Side-chain replacements in a minibinder against the toxin RelE

The starting design is a helical minibinder of 65 residues that lays its first two helices against the addiction module toxin RelE from Methylobacteriaceae. All structures and binding effects described here are computed, and none has been measured.

Target sequence: MRIYATSAFARLAGKEGVSDADLIDAVERAERGQIDGPIGKLLIKQRIARPAQGRARGFRAILAHKVGEVVVFLYLFPKSARANLTGPERAAYQDYAETLTRHTEADFARLVAERGWRQIG

Starting design: MSEEEEDELFDEFEKYFEKFKKKAEEKGNKKKLKILMKLYFAFQEADADEAEEIIEIFEKFYKKQ

Co-folded model of the target and the binder:
């Protein structure tokens, strides 16, 4: 299992103090079927638990899941900000997740090395 | 390109993106929202030259407002 975060996600996670351990925990729960909910074929909504600040102050993330052996964190938002993506937003995230199925290991390595993406774990 | 230059490009992109997204949402313009989201994801993978080109597209639209 390889875990990545897009540049936008990594920047916000850093600003908000969301640790790699928090993200790894979220993926491990998803691997056990413990998710906030599916959004489509390749997308899930997942809670990010922050042990130091309790679950009430946590975040939610949208992540591409079951893209082969890869998970990609795509969007981070505070638990209080909103409950759901709009229809156009959901469609766009679904299209991008489909694009990610065609990314190679070299593509992800380039994004990490050159475009501010992060590999988690 | 330095990390500071990347951060500046990202900040500039986010400013334009949020402005246009909010405007498109207020008008219910689904086509514009789809285009904006495509640019958002393109920016996530763009190199420095491509990122600047995307920002130039926003700047041209901004000046026409």
């Amino acid at each position: 299992m390889r875990i990545y975060a897009t540049s936008a996600f990594a920047r916000l996670a850093g600003k908000e103090g969301v640790s790699d351990a928090d993200l790894i925990d979220a993926v491990e729960r998803a691997e056990r079927g413990q998710i906030d909910g599916p959004i489509g074929k390749l997308l899930i909504k997942q809670r990010i638990a922050r042990p130091a600040q309790g679950r009430a102050r946590g975040f939610r993330a949208i992540l591409a899941h079951k893209v082969g052996e890869v998970v990609v964190f795509l969007y981070l938002f505070p638990k209080s900000a909103r409950a759901n993506l709009t229809g156009p937003e959901r469609a766009a995230y679904q299209d991008y997740a489909e694009t990610l199925t065609r990314h190679t290991e070299a593509d992800f390595a380039r994004l990490v090395a050159e475009r501010g993406w992060r590999q988690i774990g | 390109m330095s990390e500071e230059e990347e951060d500046e490009l990202f900040d500039e992109f986010e400013k334009y993106f949020e402005k246009f997204k909010k405007k498109a949402e207020e008008k219910g313009n689904k086509k514009k929202l789809k285009i904006l989201m495509k640019l958002y994801f393109a920016f996530q993978e763009a190199d420095a030259d491509e990122a600047e080109e995307i920002i130039e597209i926003f700047e041209k639209f901004y000046k026409k407002q």

On binder helix 1, Asp7 and Asp11 form salt bridges with target Arg11, with Phe10 resting alongside. Helix 2 runs along the target helix that carries Pro88, Ala92 and Tyr96, and ends with binder Gln44 and Glu45 near target Trp117. This design is the current lead until a variant improves on it. Replaced residues are always the binder's.

The first variant combines Lys21 to His, Met37 to Glu and Asp47 to Gln, for a large predicted loss. The binder shifts to a different pose. Helix 1 loses the salt bridge from Lys21 to target Glu89. On helix 2, Met37 lay against target Glu89, Ala92 and Tyr93, whereas the glutamate sits near Asp95, a like charge. Loop position 47 only grazes the target either way. The charge changes are plausible causes, but they are not separated here.

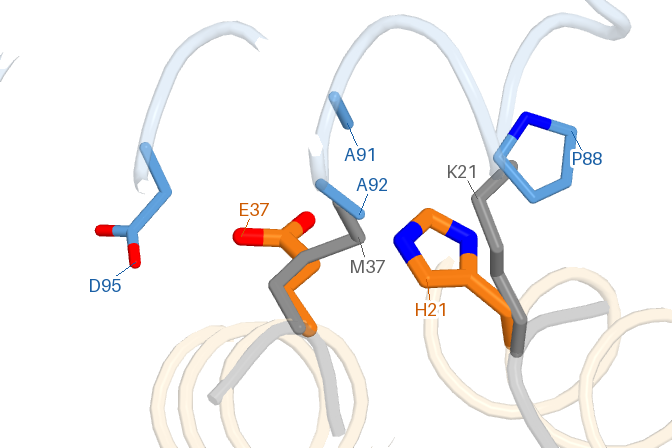
Met37 to Glu and Lys21 to His near target Pro88, Ala92 and Asp95, with the old binder laid onto the new pose, old side chains gray, new ones orange and target residues blue. Throughout, dashed lines are the polar contacts of just the one model drawn; the text goes by what most predictions agree on, which may be fewer bonds.

Making Asp7 to Asn, Phe10 to Met and Glu45 to Tyr together is predicted to be very damaging. Asn7 hydrogen-bonds to target Arg11 in place of the salt bridge, and Met10 keeps Arg11 but loses Ser7 and Ala8. Tyr45 retains the glutamate's hydrogen bonds to target Tyr96 and His103, though with more bulk and no charge. No single replacement can be blamed from this variant.

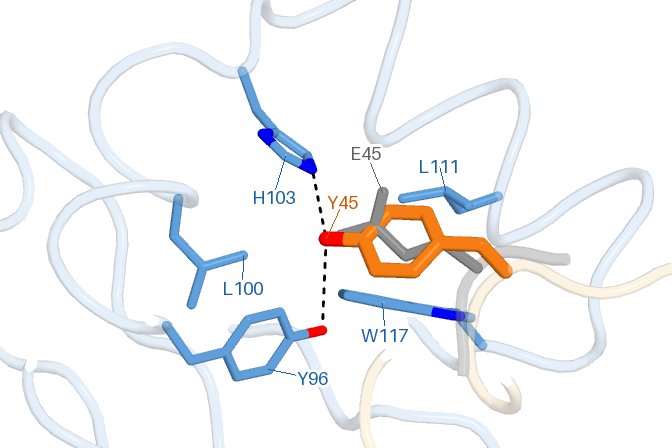
Glu45 to Tyr among target Tyr96, His103, Leu111 and Trp117.

Ala51 to Lys, on helix 3, gives a predicted gain and becomes the current lead. The alanine only brushes target Arg115, and the lysine has no lasting partner. Elsewhere, binder Gln44 moves a hydrogen bond from target Ser7 to Thr6, and binder Ala46 loses its backbone bond to Arg115. These contacts do not explain the gain.

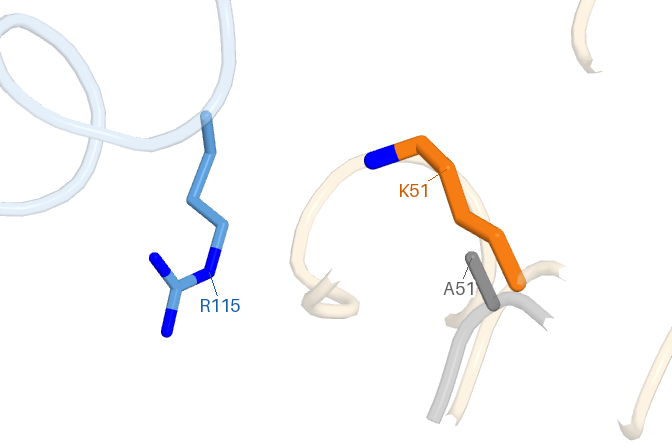
Ala51 to Lys near target Arg115.

Asp7 to Asn on its own is predicted to be advantageous and is carried forward. Its salt bridge with target Arg11 becomes a hydrogen bond. Binder Asp11 and Glu14 also pair with that arginine, so a neutral amide may relieve crowding of negative charge while keeping the contact.

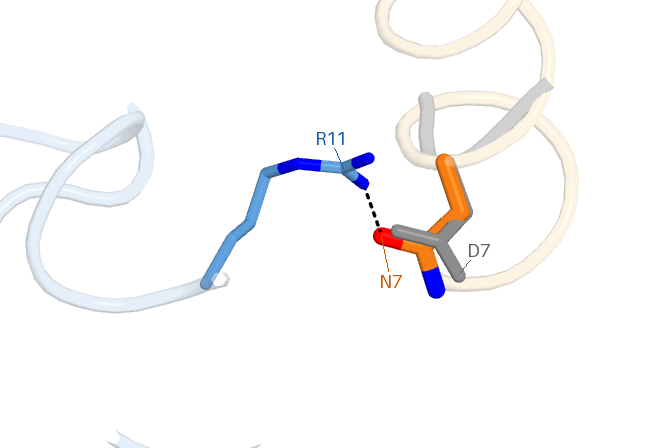
Asp7 to Asn beside target Arg11.

With Phe41 to Tyr, the predicted loss is large. The phenylalanine, on helix 2, nestles against target Ala92, Tyr93 and Tyr96, while the tyrosine keeps only Tyr96. This largely nonpolar patch probably has neither room nor a partner for the added hydroxyl.

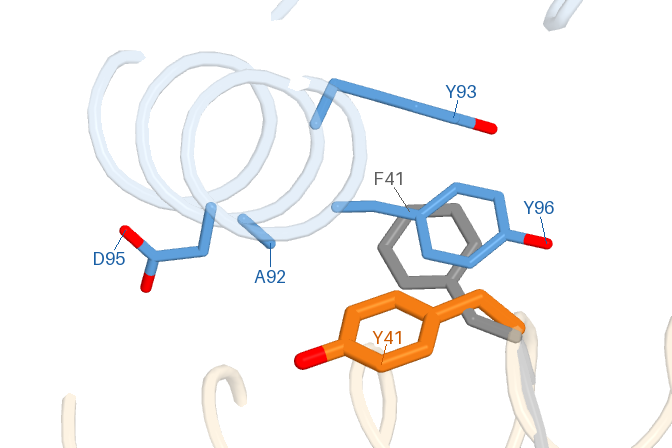
Phe41 to Tyr at target Ala92, Tyr93 and Tyr96.

Lys34 to Tyr is predicted to be tolerated, with essentially no change, and is not kept. The lysine, also on helix 2, has no stable contact. The tyrosine covers target Ala91 and Ala92 and hydrogen-bonds to Asp95, so a larger contact surface does not necessarily improve a design.

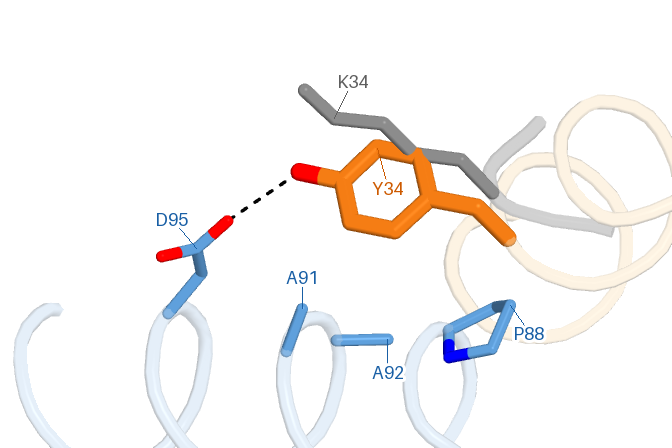
Lys34 to Tyr beside target Ala91, Ala92 and Asp95.

Glu14 to Ile brings a predicted loss. The helix 1 glutamate forms a salt bridge with target Arg11, and isoleucine finds nothing steady to touch. Unlike the charge at position 7, this one appears to be useful.

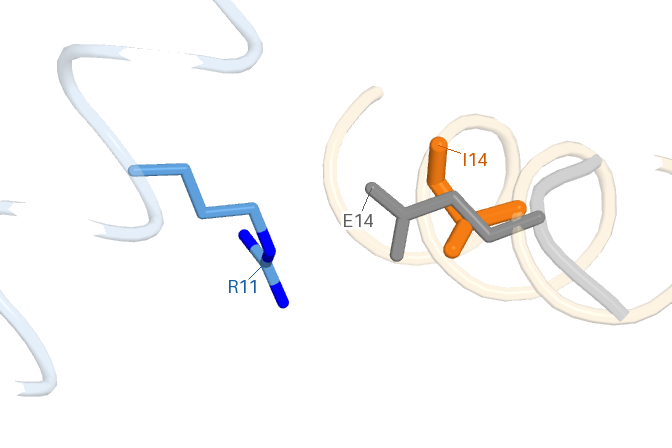
Glu14 to Ile near target Arg11.

Glu45 to Phe is predicted to be severely damaging. The glutamate hydrogen-bonds to target Tyr96 and His103 and lies against Leu111 and Trp117. A phenyl ring cannot make those side-chain bonds, but the variant's placement is too uncertain to say which contacts survive.

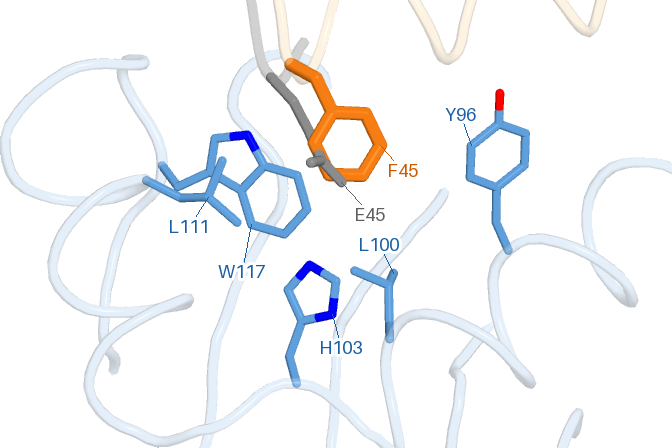
Glu45 to Phe with target Tyr96, His103, Leu111 and Trp117.

Changing only Phe10 to Met yields a predicted loss. Methionine still reaches target Ala8 and Arg11 but misses Ser7. A flexible chain presumably covers this stretch of helix less well than a broad ring.

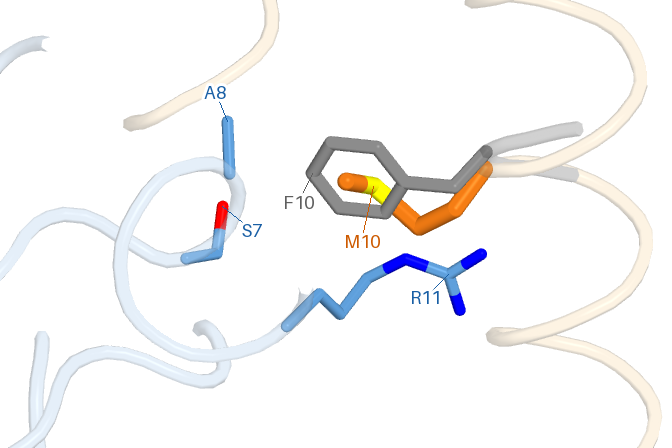
Phe10 to Met against target Ser7, Ala8 and Arg11.

The combination of Glu14 to Ile, Lys34 to Tyr and Asp47 to Thr is predicted to be damaging. Tyr34 again bonds to target Asp95 and now touches Pro88 too, while Thr47, like the aspartate, hardly reaches Arg115. Ile14 forfeits the Arg11 salt bridge, the likeliest cause given its result alone.

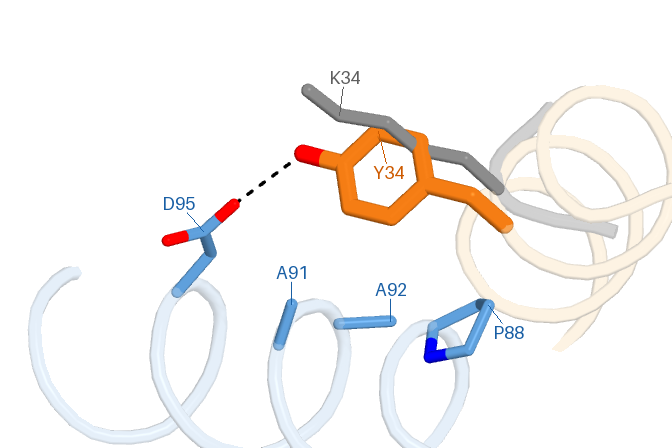
Lys34 to Tyr along target Pro88, Ala91, Ala92 and Asp95.

A variant with Glu18 to Gln, Lys30 to Asp and Tyr40 to Phe shows a predicted loss. On helix 1, position 18 goes from no steady contact to skimming target Tyr75. On helix 2, Asp30 stays against target Pro88, and Phe40 keeps Ala8 while adding Tyr75. Binder Gln44 loses its hydrogen bond to target Thr6, but the contacts identify no clear culprit.

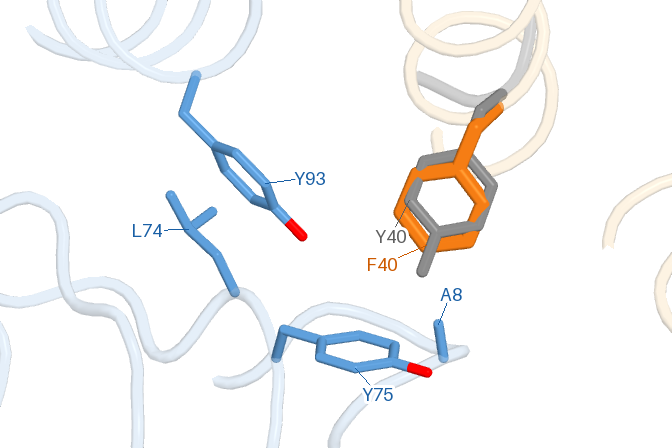
Tyr40 to Phe near target Ala8, Leu74 and Tyr75.

Gln44 to Ser causes a large predicted loss. The glutamine hydrogen-bonds to target Thr6 and the backbone of Ala8, and leans against Ala8 as well. Serine is left with backbone hydrogen bonds to Ser7 and Trp117, and is probably too short to do the amide's job.

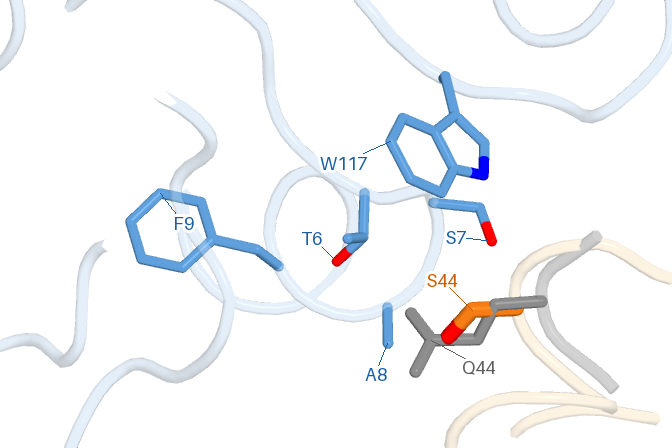
Gln44 to Ser among target Thr6, Ser7, Ala8 and Trp117.

For Glu45 to Leu, the predicted loss is also large. Leucine keeps the nonpolar contacts with target Leu111 and Trp117 and the backbone bond to Arg115, but lets go of Tyr96 and His103. Since the tyrosine variant kept both hydrogen bonds and still lost, albeit with other replacements, glutamate's shape or charge may matter too.

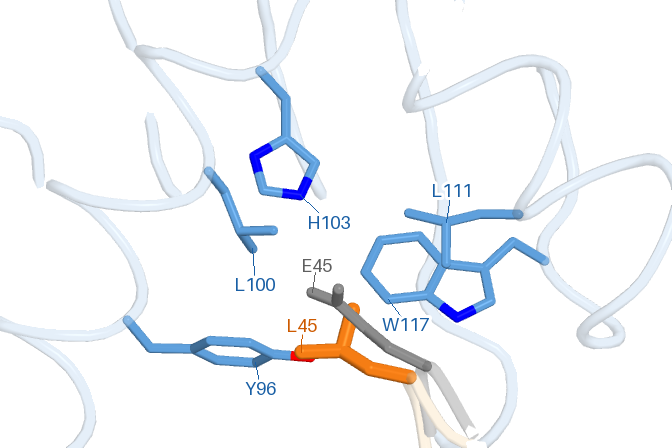
Glu45 to Leu among target Tyr96, His103, Leu111 and Trp117.

Together, Lys30 to Asp, Lys34 to Tyr and Tyr40 to Phe are predicted to be advantageous, and all three enter the current lead. Asp30 and Phe40 preserve the contacts with target Pro88 and Ala8, and Tyr34 adds Ala91, Ala92 and the Asp95 hydrogen bond. Tyr34 alone made no difference, and the other two lost ground alongside Gln18, so the credit goes to the combination.

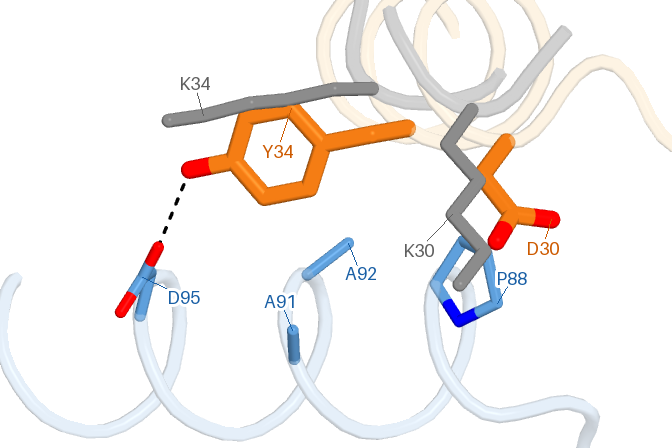
Lys34 to Tyr and Lys30 to Asp along target Pro88, Ala91, Ala92 and Asp95.

Phe10 to Ile is predicted to be strongly damaging. Of the ring's three target partners, Ser7, Ala8 and Arg11, only the arginine remains, and binder Asn7 loses its hydrogen bond to it. The short, branched side chain seems to cover even less than methionine.

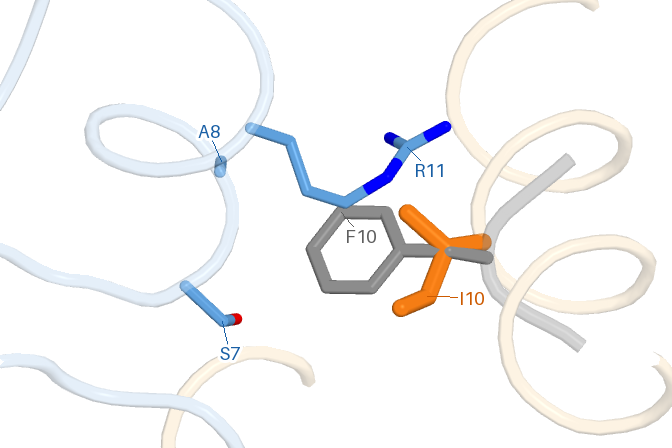
Phe10 to Ile beside target Ser7, Ala8 and Arg11.

Glu6 to Tyr, Phe10 to Glu and a reversion of Phe40 to Tyr add up to a predicted loss. Where Glu6 scarcely met the target, Tyr6 rests on Arg115 and Gly116 and bonds to the backbone of Glu114. Glu10 keeps all the ring's partners and adds a hydrogen bond to target Ser7, while Tyr40 loosens from Ala8. Binder Asn7 and Gln44 lose their bonds to target Arg11 and Thr6, which may offset the new contacts.

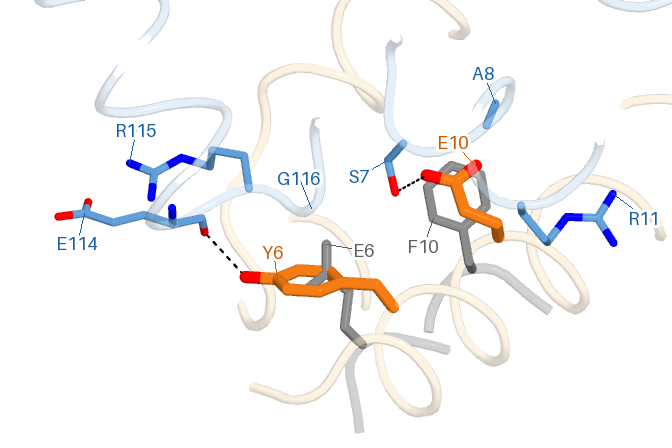
Phe10 to Glu and Glu6 to Tyr near target Ser7, Arg11, Glu114 and Arg115.

Glu14 to Ile, made alone in the current lead, gives a large predicted loss. The salt bridge to target Arg11 disappears again, as does binder Gln44's bond to target Thr6. New links from binder Asp11 to target Lys15 and from binder Glu18 to target Tyr75 apparently do not compensate.

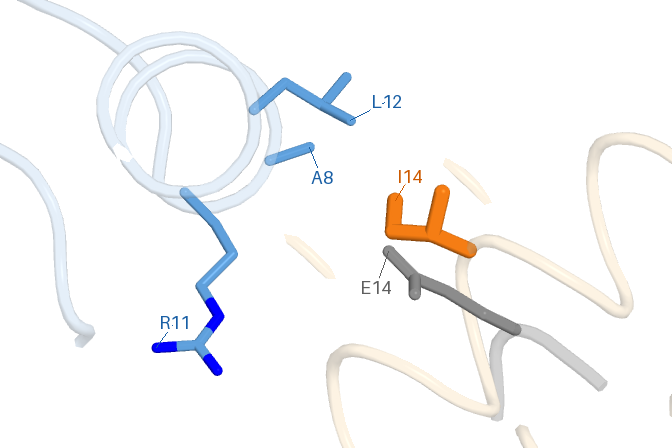
Glu14 to Ile near target Ala8, Arg11 and Leu12.

Glu3 to Gln is predicted to be neutral and is not adopted. Neither side chain, at the start of helix 1, makes steady contact with the target.

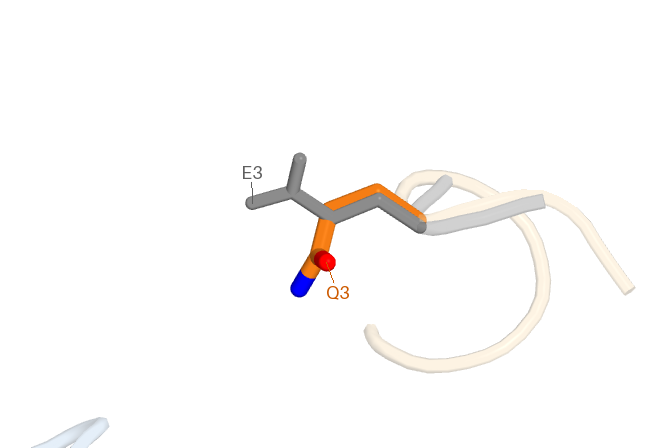
Glu3 to Gln, with no target residue close enough to draw.

The best design overall carries Asp7 to Asn, Lys30 to Asp, Lys34 to Tyr, Tyr40 to Phe and Ala51 to Lys. It shows a large predicted gain over the start, and its interface is modelled with confidence.

Final design: MSEEEENELFDEFEKYFEKFKKKAEEKGNDKKLYILMKLFFAFQEADADEKEEIIEIFEKFYKKQ

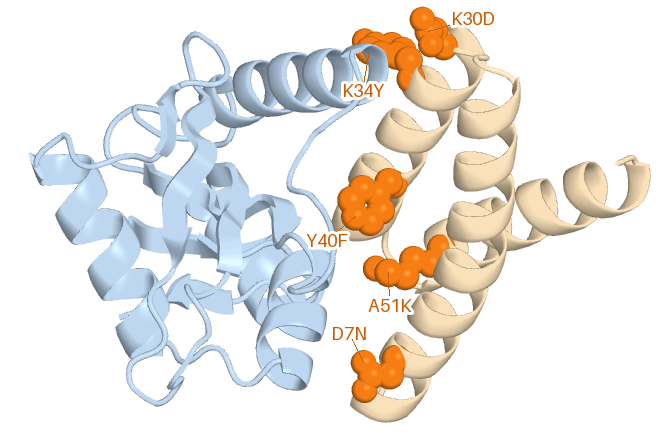
The final complex, with the target pale blue, the binder pale orange and side chains that differ from the start as orange spheres.

Around target Arg11, the predictions favor a binder with a neutral amide at position 7, phenylalanine at 10 and glutamate at 14, alongside the unchanged Asp11. Along the target helix from Pro88 to Tyr96, they favor phenylalanine at 41, with Lys21 and Met37 retained, though those two were only changed together. Asp30, Tyr34 and Phe40 help as a set, and Lys51 helps for no evident reason. At the end of helix 2, they favor glutamine at 44 to reach target Thr6 and Ala8, and glutamate at 45 for target Tyr96 and His103. They disfavor a hydroxyl on the ring at 41, a short side chain at 44, nonpolar residues at 14 or 45, and giving up the ring at 10.